User: The target is the head-tail joining protein from Pseudoalteromonas.
Target sequence: MNIDQLKANLIEAQQAYHDLLTGQAVVSFVRSGRETRFTQAKKADLKNYIDELETLINGTSQRRRGPARLSL
Starting binder: SELATPRRLVKAPKKSNRNSIKFLKKALKGGKGVDIIRQKIAILEDYITALEKATSLDELAAIVTKAFALMVAVIDQ

Here is the predicted structure of the unmutated complex.
Amino acid sequence: MNIDQLKANLIEAQQAYHDLLTGQAVVSFVRSGRETRFTQAKKADLKNYIDELETLINGTSQRRRGPARLSL
Amino acid sequence: SELATPRRLVKAPKKSNRNSIKFLKKALKGGKGVDIIRQKIAILEDYITALEKATSLDELAAIVTKAFALMVAVIDQ
């Protein structure tokens, strides 16, 4: 899987998570050639997938116990 | 990335975001959380606008990540 495909997968996964945050009950996207479905109950699994994609794209592990902090 | 942003990665999020706006506008009729609902709508409208201007995968990823962070901030209030 090339870097452009990883970035496309990340964008689709982030949009699916965003859709759950805005109140959609079920979201789906294609993952490795298969449609994967997520509900509100599986939101954490989708977040973990997003984190894994970010790690693969950046080549640097951010698998700390706490989430990445965003400060202004 | 050297190529224009794939149309699927712009068009599908725009459609989904417009659908979310429709749901949120219906929720305004309930009269609860009006300020929160309006903030969510404003985030989605800005998000749609940014999607229309995206010219690369990197730019698109940054746009989606920003919209996600803004939405989380509103929800966590």

The structures and outcomes discussed here are all computed predictions, not measurements. As a first step, does binding go down after L9W/T65L/I75M in the binder?

Model: Yes, it is predicted to go down. Originally, L9 rests against target A8, I11 and E12, T65 hydrogen-bonds to target Q14, and I75 meets target L21. The variant cannot be placed reliably, so its contacts offer no explanation. The start remains the running best.

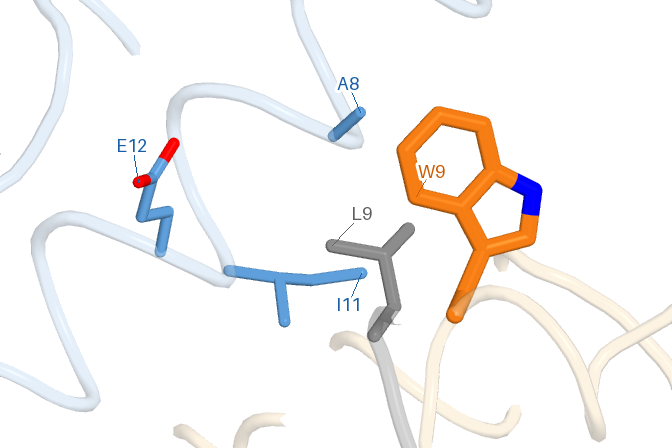
L9W beside target A8, I11 and E12, with the old side chain gray, the new one orange and target residues blue. Only one of the repeated predictions is pictured each time, with dashes for its possible hydrogen bonds; the text follows the consensus of the predictions, so the two can differ.

User: Is S20A harmful or helpful to the complex?

Model: Neither; it is predicted to be roughly neutral and is not kept. Alanine removes a helix 1 hydroxyl that hydrogen-bonds to target T22 and Q24. A salt bridge appears between binder R8 and target E12, perhaps compensating.

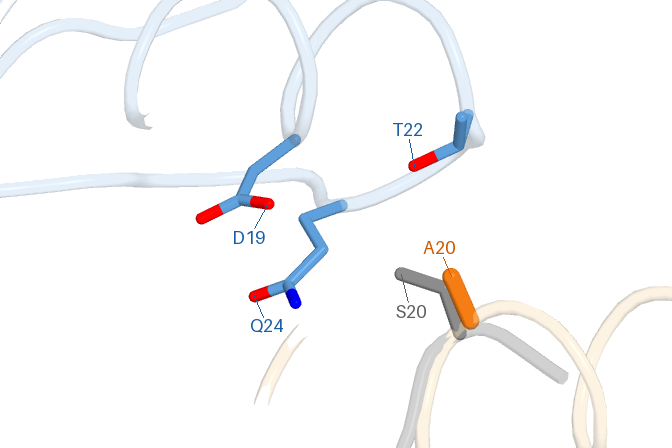
S20A beside target D19, T22 and Q24.

User: Would A67T outcompete the running best for the target?

Model: Plausibly not; they look evenly matched in the predictions, so the start stays. Either residue on helix 3 only grazes target H18. Elsewhere, gains and losses may cancel: binder N17, for example, switches its hydrogen bond from target Q15 to H18.

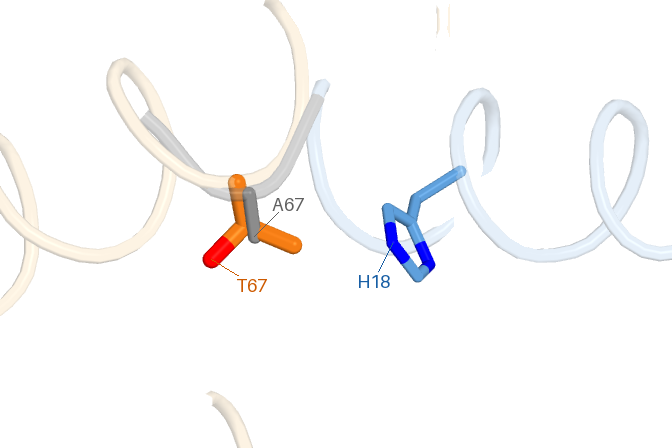
A67T beside target H18.

User: Does binding drop after L9E/L44Y/F68D?

Model: Yes, predicted binding drops sharply, and no dependable pose emerges. Charges replace L9 and F68, which cover nonpolar target residues including I11, Y17 and L21, while a larger ring replaces L44 beside target H18 and T22. Burying charge is probably costly, but no substitution is tested alone.

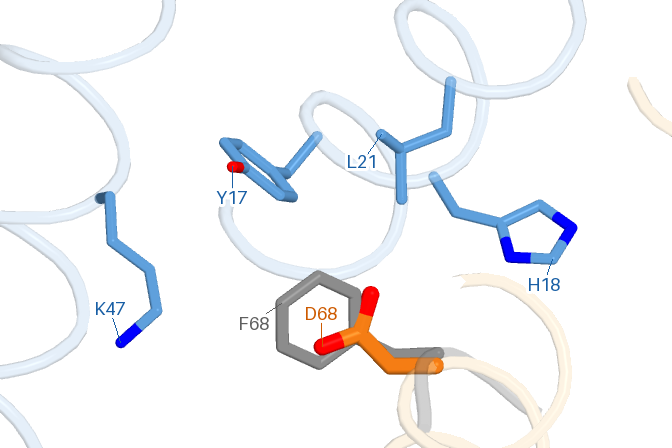
F68D, laid onto the earlier design's pose, with target Y17, H18, L21 and K47.

User: Does P13H/S20H/V72M harm or help?

Model: It is predicted to harm. Larger side chains replace P13 against target Q15, S20 by target T22 and Q24, and V72 near target L21. Crowding is possible, but the variant's placement is too uncertain to tell.

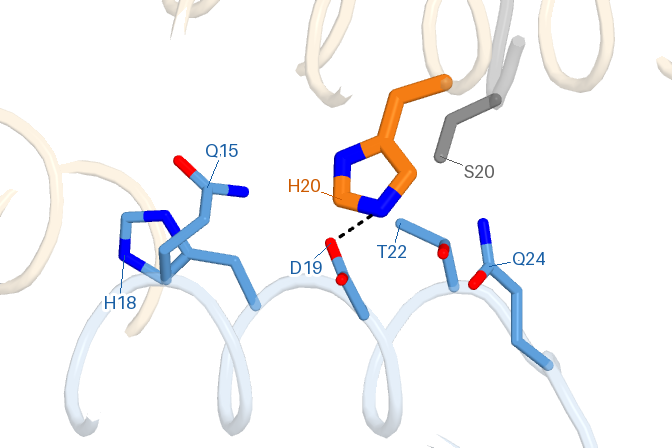
S20H with target Q15, H18, D19, T22 and Q24.

User: Would V64S outcompete the running best?

Model: Yes, plausibly, and by a wide predicted margin, so it becomes the running best. Valine on helix 3 merely presses against target Q14, whereas serine hydrogen-bonds to it and touches target I11. Giving that glutamine's amide a polar partner probably helps. Binder S20 and L24 also settle against target T22, and R8 pairs with target E12, although binder Y47 loses its contacts with target Q15 and H18.

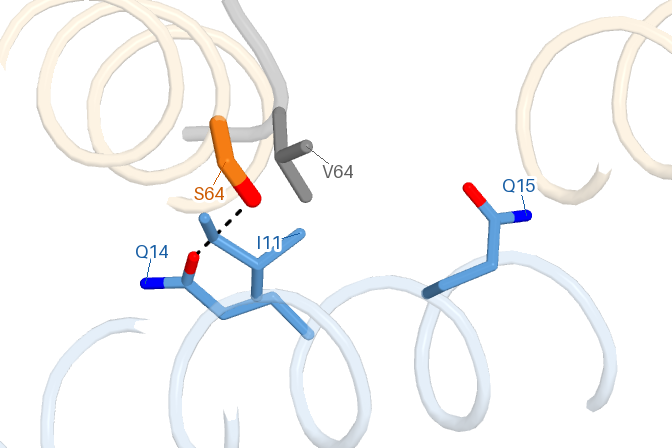
V64S with target I11, Q14 and Q15.

User: With S64 in place, does F23R lower binding?

Model: No, predicted binding goes up instead, and R23 is carried forward. Phenylalanine on helix 1 hardly reaches target T22, while arginine hydrogen-bonds to both its side chain and its backbone. A long hydrogen-bond donor seems well suited to this spot, where the target helix gives way to a loop.

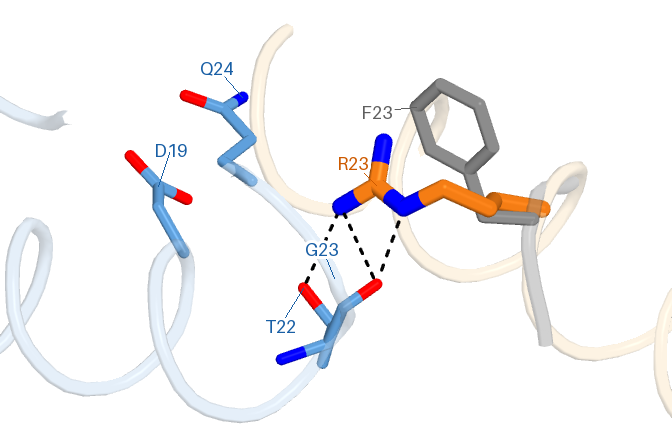
F23R with target D19, T22, G23 and Q24.

User: Is L9Y/R23Q/A67L harmful or helpful?

Model: Very harmful, the predictions say. L67 gains packing against target H18, but Y9 loses target I11, and the shorter Q23 gives up the hydrogen bonds to target T22. Binder S20 also lets go of that threonine. Together, these losses seem to outweigh the gain.

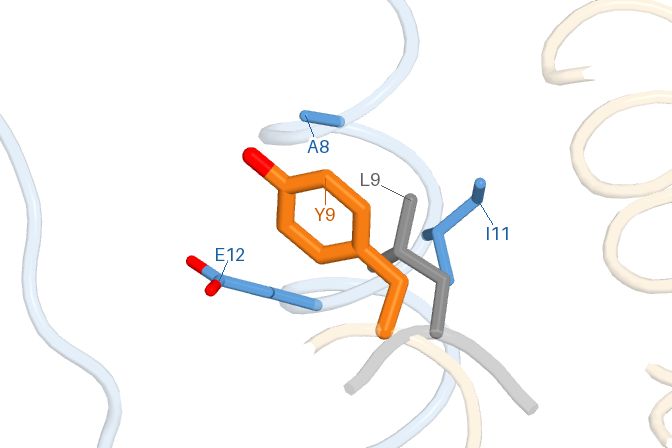
L9Y with target A8, I11 and E12.

User: Would L9N/K40M/L57Y beat the running best?

Model: No, it is expected to lose badly. N9 abandons the packing on target A8 and I11, and M40 on helix 2 cannot make lysine's hydrogen bond to the backbone of target L21. Y57 leaves target D4 and K7, and the whole binder shifts, making blame hard to assign.

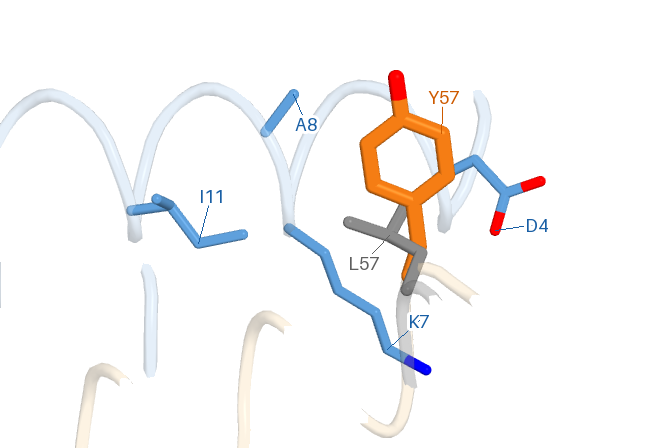
L57Y with target D4, K7, A8 and I11.

User: Does binding go down with N17L/L57F/A67M?

Model: Yes, computed binding falls steeply. L17 cannot keep asparagine's hydrogen bond to target Q15, and M67 finds no stable partner. F57 adds target A8 to its contacts, but binder L9 loses target I11 and binder R23 loses the side chain of target T22. The added bulk may disturb the fit.

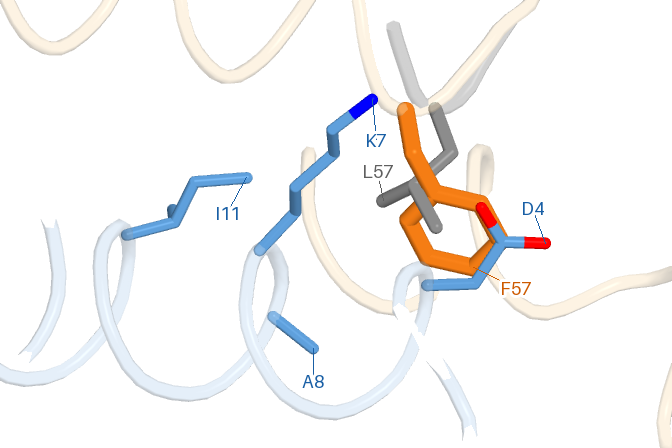
L57F with target D4, K7, A8 and I11.

User: Does L9I alone hurt or help?

Model: Neither; it is modelled as about neutral, and L9 stays. Isoleucine keeps target I11 while losing target A8, suggesting that this helix 1 position tolerates a similarly sized aliphatic residue.

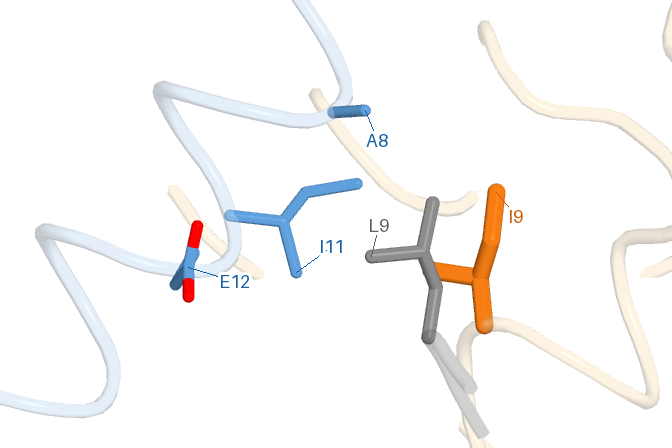
L9I with target A8, I11 and E12.

User: Would L44F/M71F/I75V win against the running best?

Model: No, it is predicted to lose. F44 adds target T22, F71 adds target Y17 and T22, and V75 still touches target L21. However, binder L24 comes off target T22, and binder K40 loses its backbone hydrogen bond to target L21. The rings may displace more useful contacts than they supply.

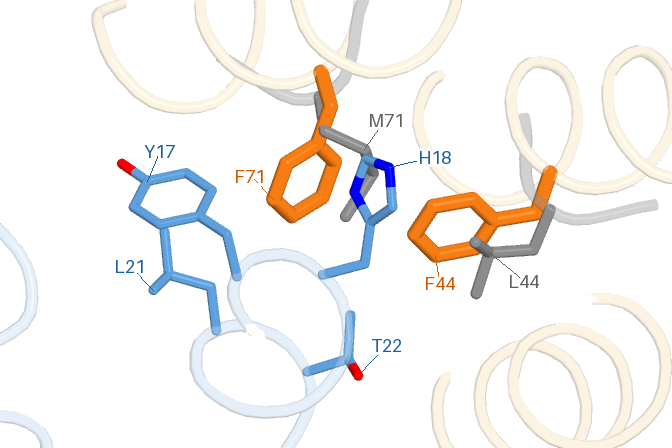
M71F and L44F with target Y17, H18, L21 and T22.

User: Is binding weaker after L9Q/L24Y/L57Y?

Model: Yes, much weaker in the prediction. The tyrosines retain the leucines' partners, but Q9 loses target I11 and only brushes target A8. Binder K40 also releases target L21. Lost nonpolar packing at position 9 may contribute, though this step does not isolate it.

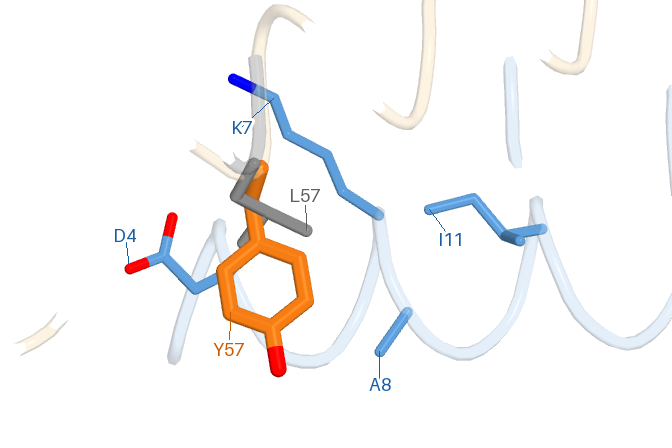
L57Y with target D4, K7, A8 and I11.

User: Is N17L/S20H/R23T harmful or helpful?

Model: Harmful, as modelled. L17 drops the hydrogen bond to target Q15, T23 drops those to target T22, and H20 bonds to target H18 instead of T22. Binder L24, K40 and M71 also lose contacts around target L21 and T22, suggesting a looser hold on that helix end.

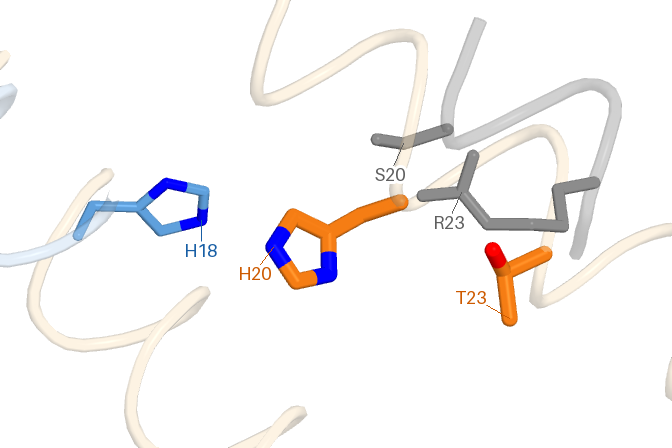
S20H and R23T with target H18, the old binder laid onto the new pose.

User: Would L24D outcompete the running best?

Model: No, it is predicted to lose heavily. Leucine on helix 1 lies against target T22, whereas aspartate makes no lasting contact. Binder S20's packing and R23's hydrogen bonds at that threonine vanish too, so leucine probably supports the whole cluster in a way a short, charged residue cannot.

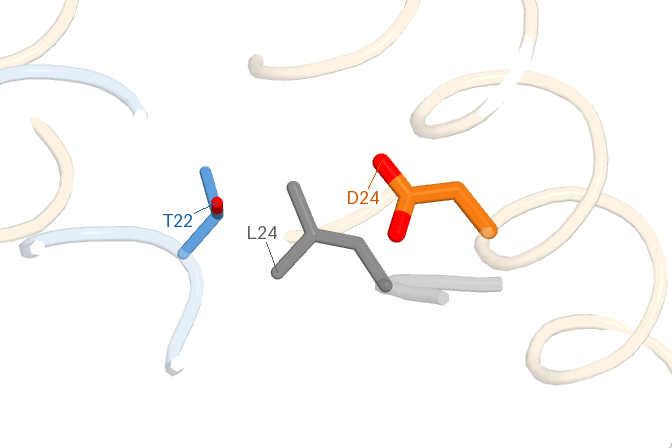
L24D beside target T22.

User: Does binding fall after P13S/A67Y/I75H?

Model: No, it is predicted to rise, and this becomes the running best. S13 replaces proline's packing against target Q15 with a hydrogen bond. H75 keeps isoleucine's contact with target L21 and adds a hydrogen bond to target K43, while Y67 only skims target H18. Binder R23 also spreads onto target G23 and Q24, and binder Y47 regains target H18. The new polar contacts may explain the gain, but the credit belongs to the set.

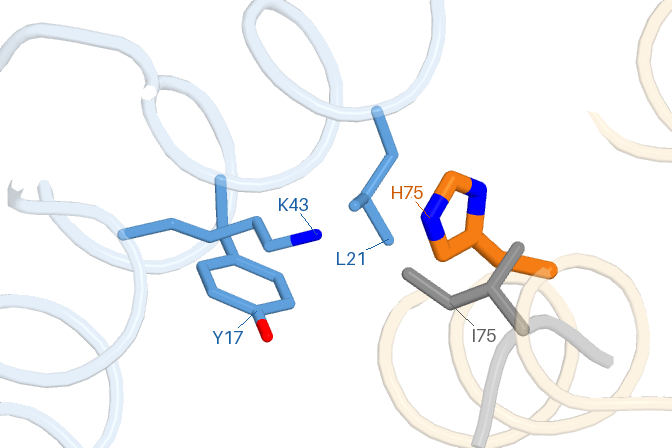
I75H with target Y17, L21 and K43.

User: On that background, does R23K/S64A/M71S harm or help?

Model: It does great harm to predicted binding. K23 loses the hydrogen bonds to target T22, and A64 touches target Q14 without bonding to it. S71 hydrogen-bonds to target H18 but lacks methionine's reach to target L21 and T22. Each loss could contribute.

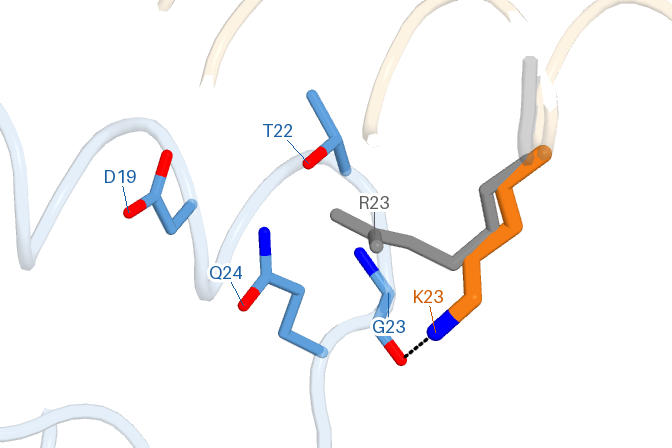
R23K with target D19, T22, G23 and Q24.

User: Would R23K alone beat the running best?

Model: No, it is expected to lose, though by less than in the previous step. Lysine keeps the charge, yet makes no hydrogen bond to target T22 and scarcely meets target Q24. Binder H75 also loses its bond to target K43. Arginine's broad, hydrogen-bonding tip therefore seems to matter beyond its charge.

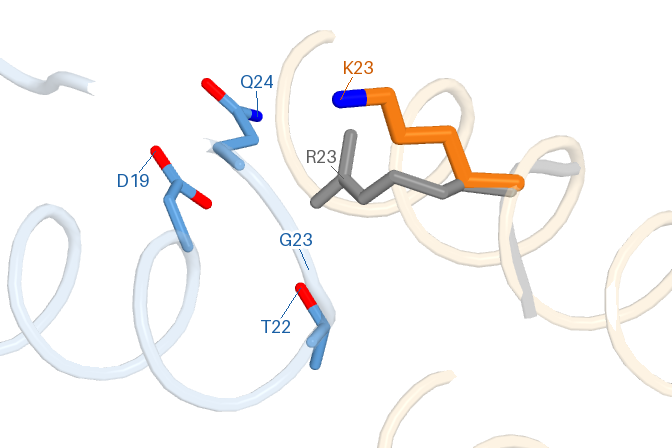
R23K with target D19, T22, G23 and Q24.

User: Does binding go down after A4I/R23E/K40R?

Model: Yes, predicted binding goes far down. I4, in a loop, gains packing against target D4 and Q5, and R40 preserves the bond to the backbone of target L21. But E23 loses target T22, G23 and Q24, and binder H75 parts from target K43. Glutamate's inability to donate arginine's hydrogen bonds is a likely factor.

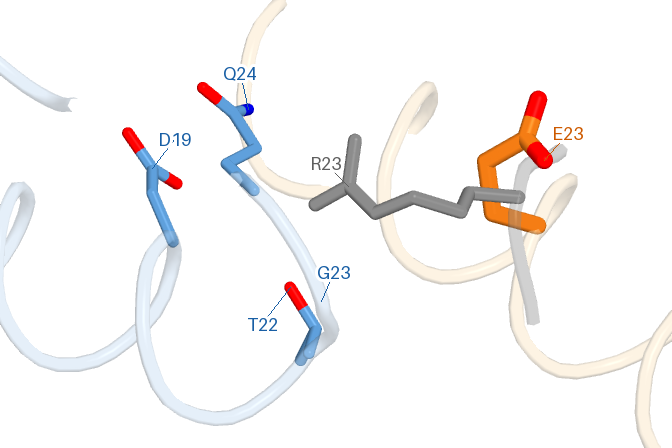
R23E with target D19, T22, G23 and Q24.

User: Which design comes out best overall?

Model: The one carrying P13S/F23R/V64S/A67Y/I75H. It is predicted to bind far better than the start, with a confidently modelled interface.
Its sequence: SELATPRRLVKASKKSNRNSIKRLKKALKGGKGVDIIRQKIAILEDYITALEKATSLDELAAISTKYFALMVAVHDQ

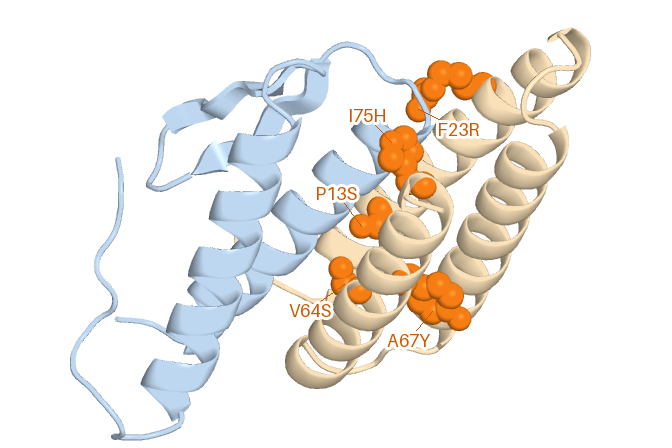
The final complex, with the target pale blue, the binder pale orange and side chains that differ from the start as orange spheres.

User: What does this target want from a binder?

Model: The predictions favor nonpolar packing combined with well-placed hydrogen bonds. Single substitutions give the clearest evidence: a small hydroxyl at binder position 64 for target Q14, arginine at 23 for target T22 and the adjoining loop, and leucine at 24 against that same threonine.

The remaining packing, less directly tested, includes binder L9, L57, L60 and A61 along the target stretch from D4 to E12, binder L44 and M71 around target H18, and binder F68 against target Y17, K47 and I50. Around it, binder S13 and N17 bond to target Q15, binder K40 to the backbone of target L21, and binder H75 to target K43, although S13 and H75 are supported only as a set with Y67.

The predictions argue against aspartate at binder position 24 and against replacing R23, even with lysine. Combinations with polar or aromatic residues at 9, aromatics at 44 or 57, leucine at 17 or histidine at 20 also fare poorly, though individual blame is uncertain. Extra bulk is not favored when it costs the existing contacts around target L21 and T22.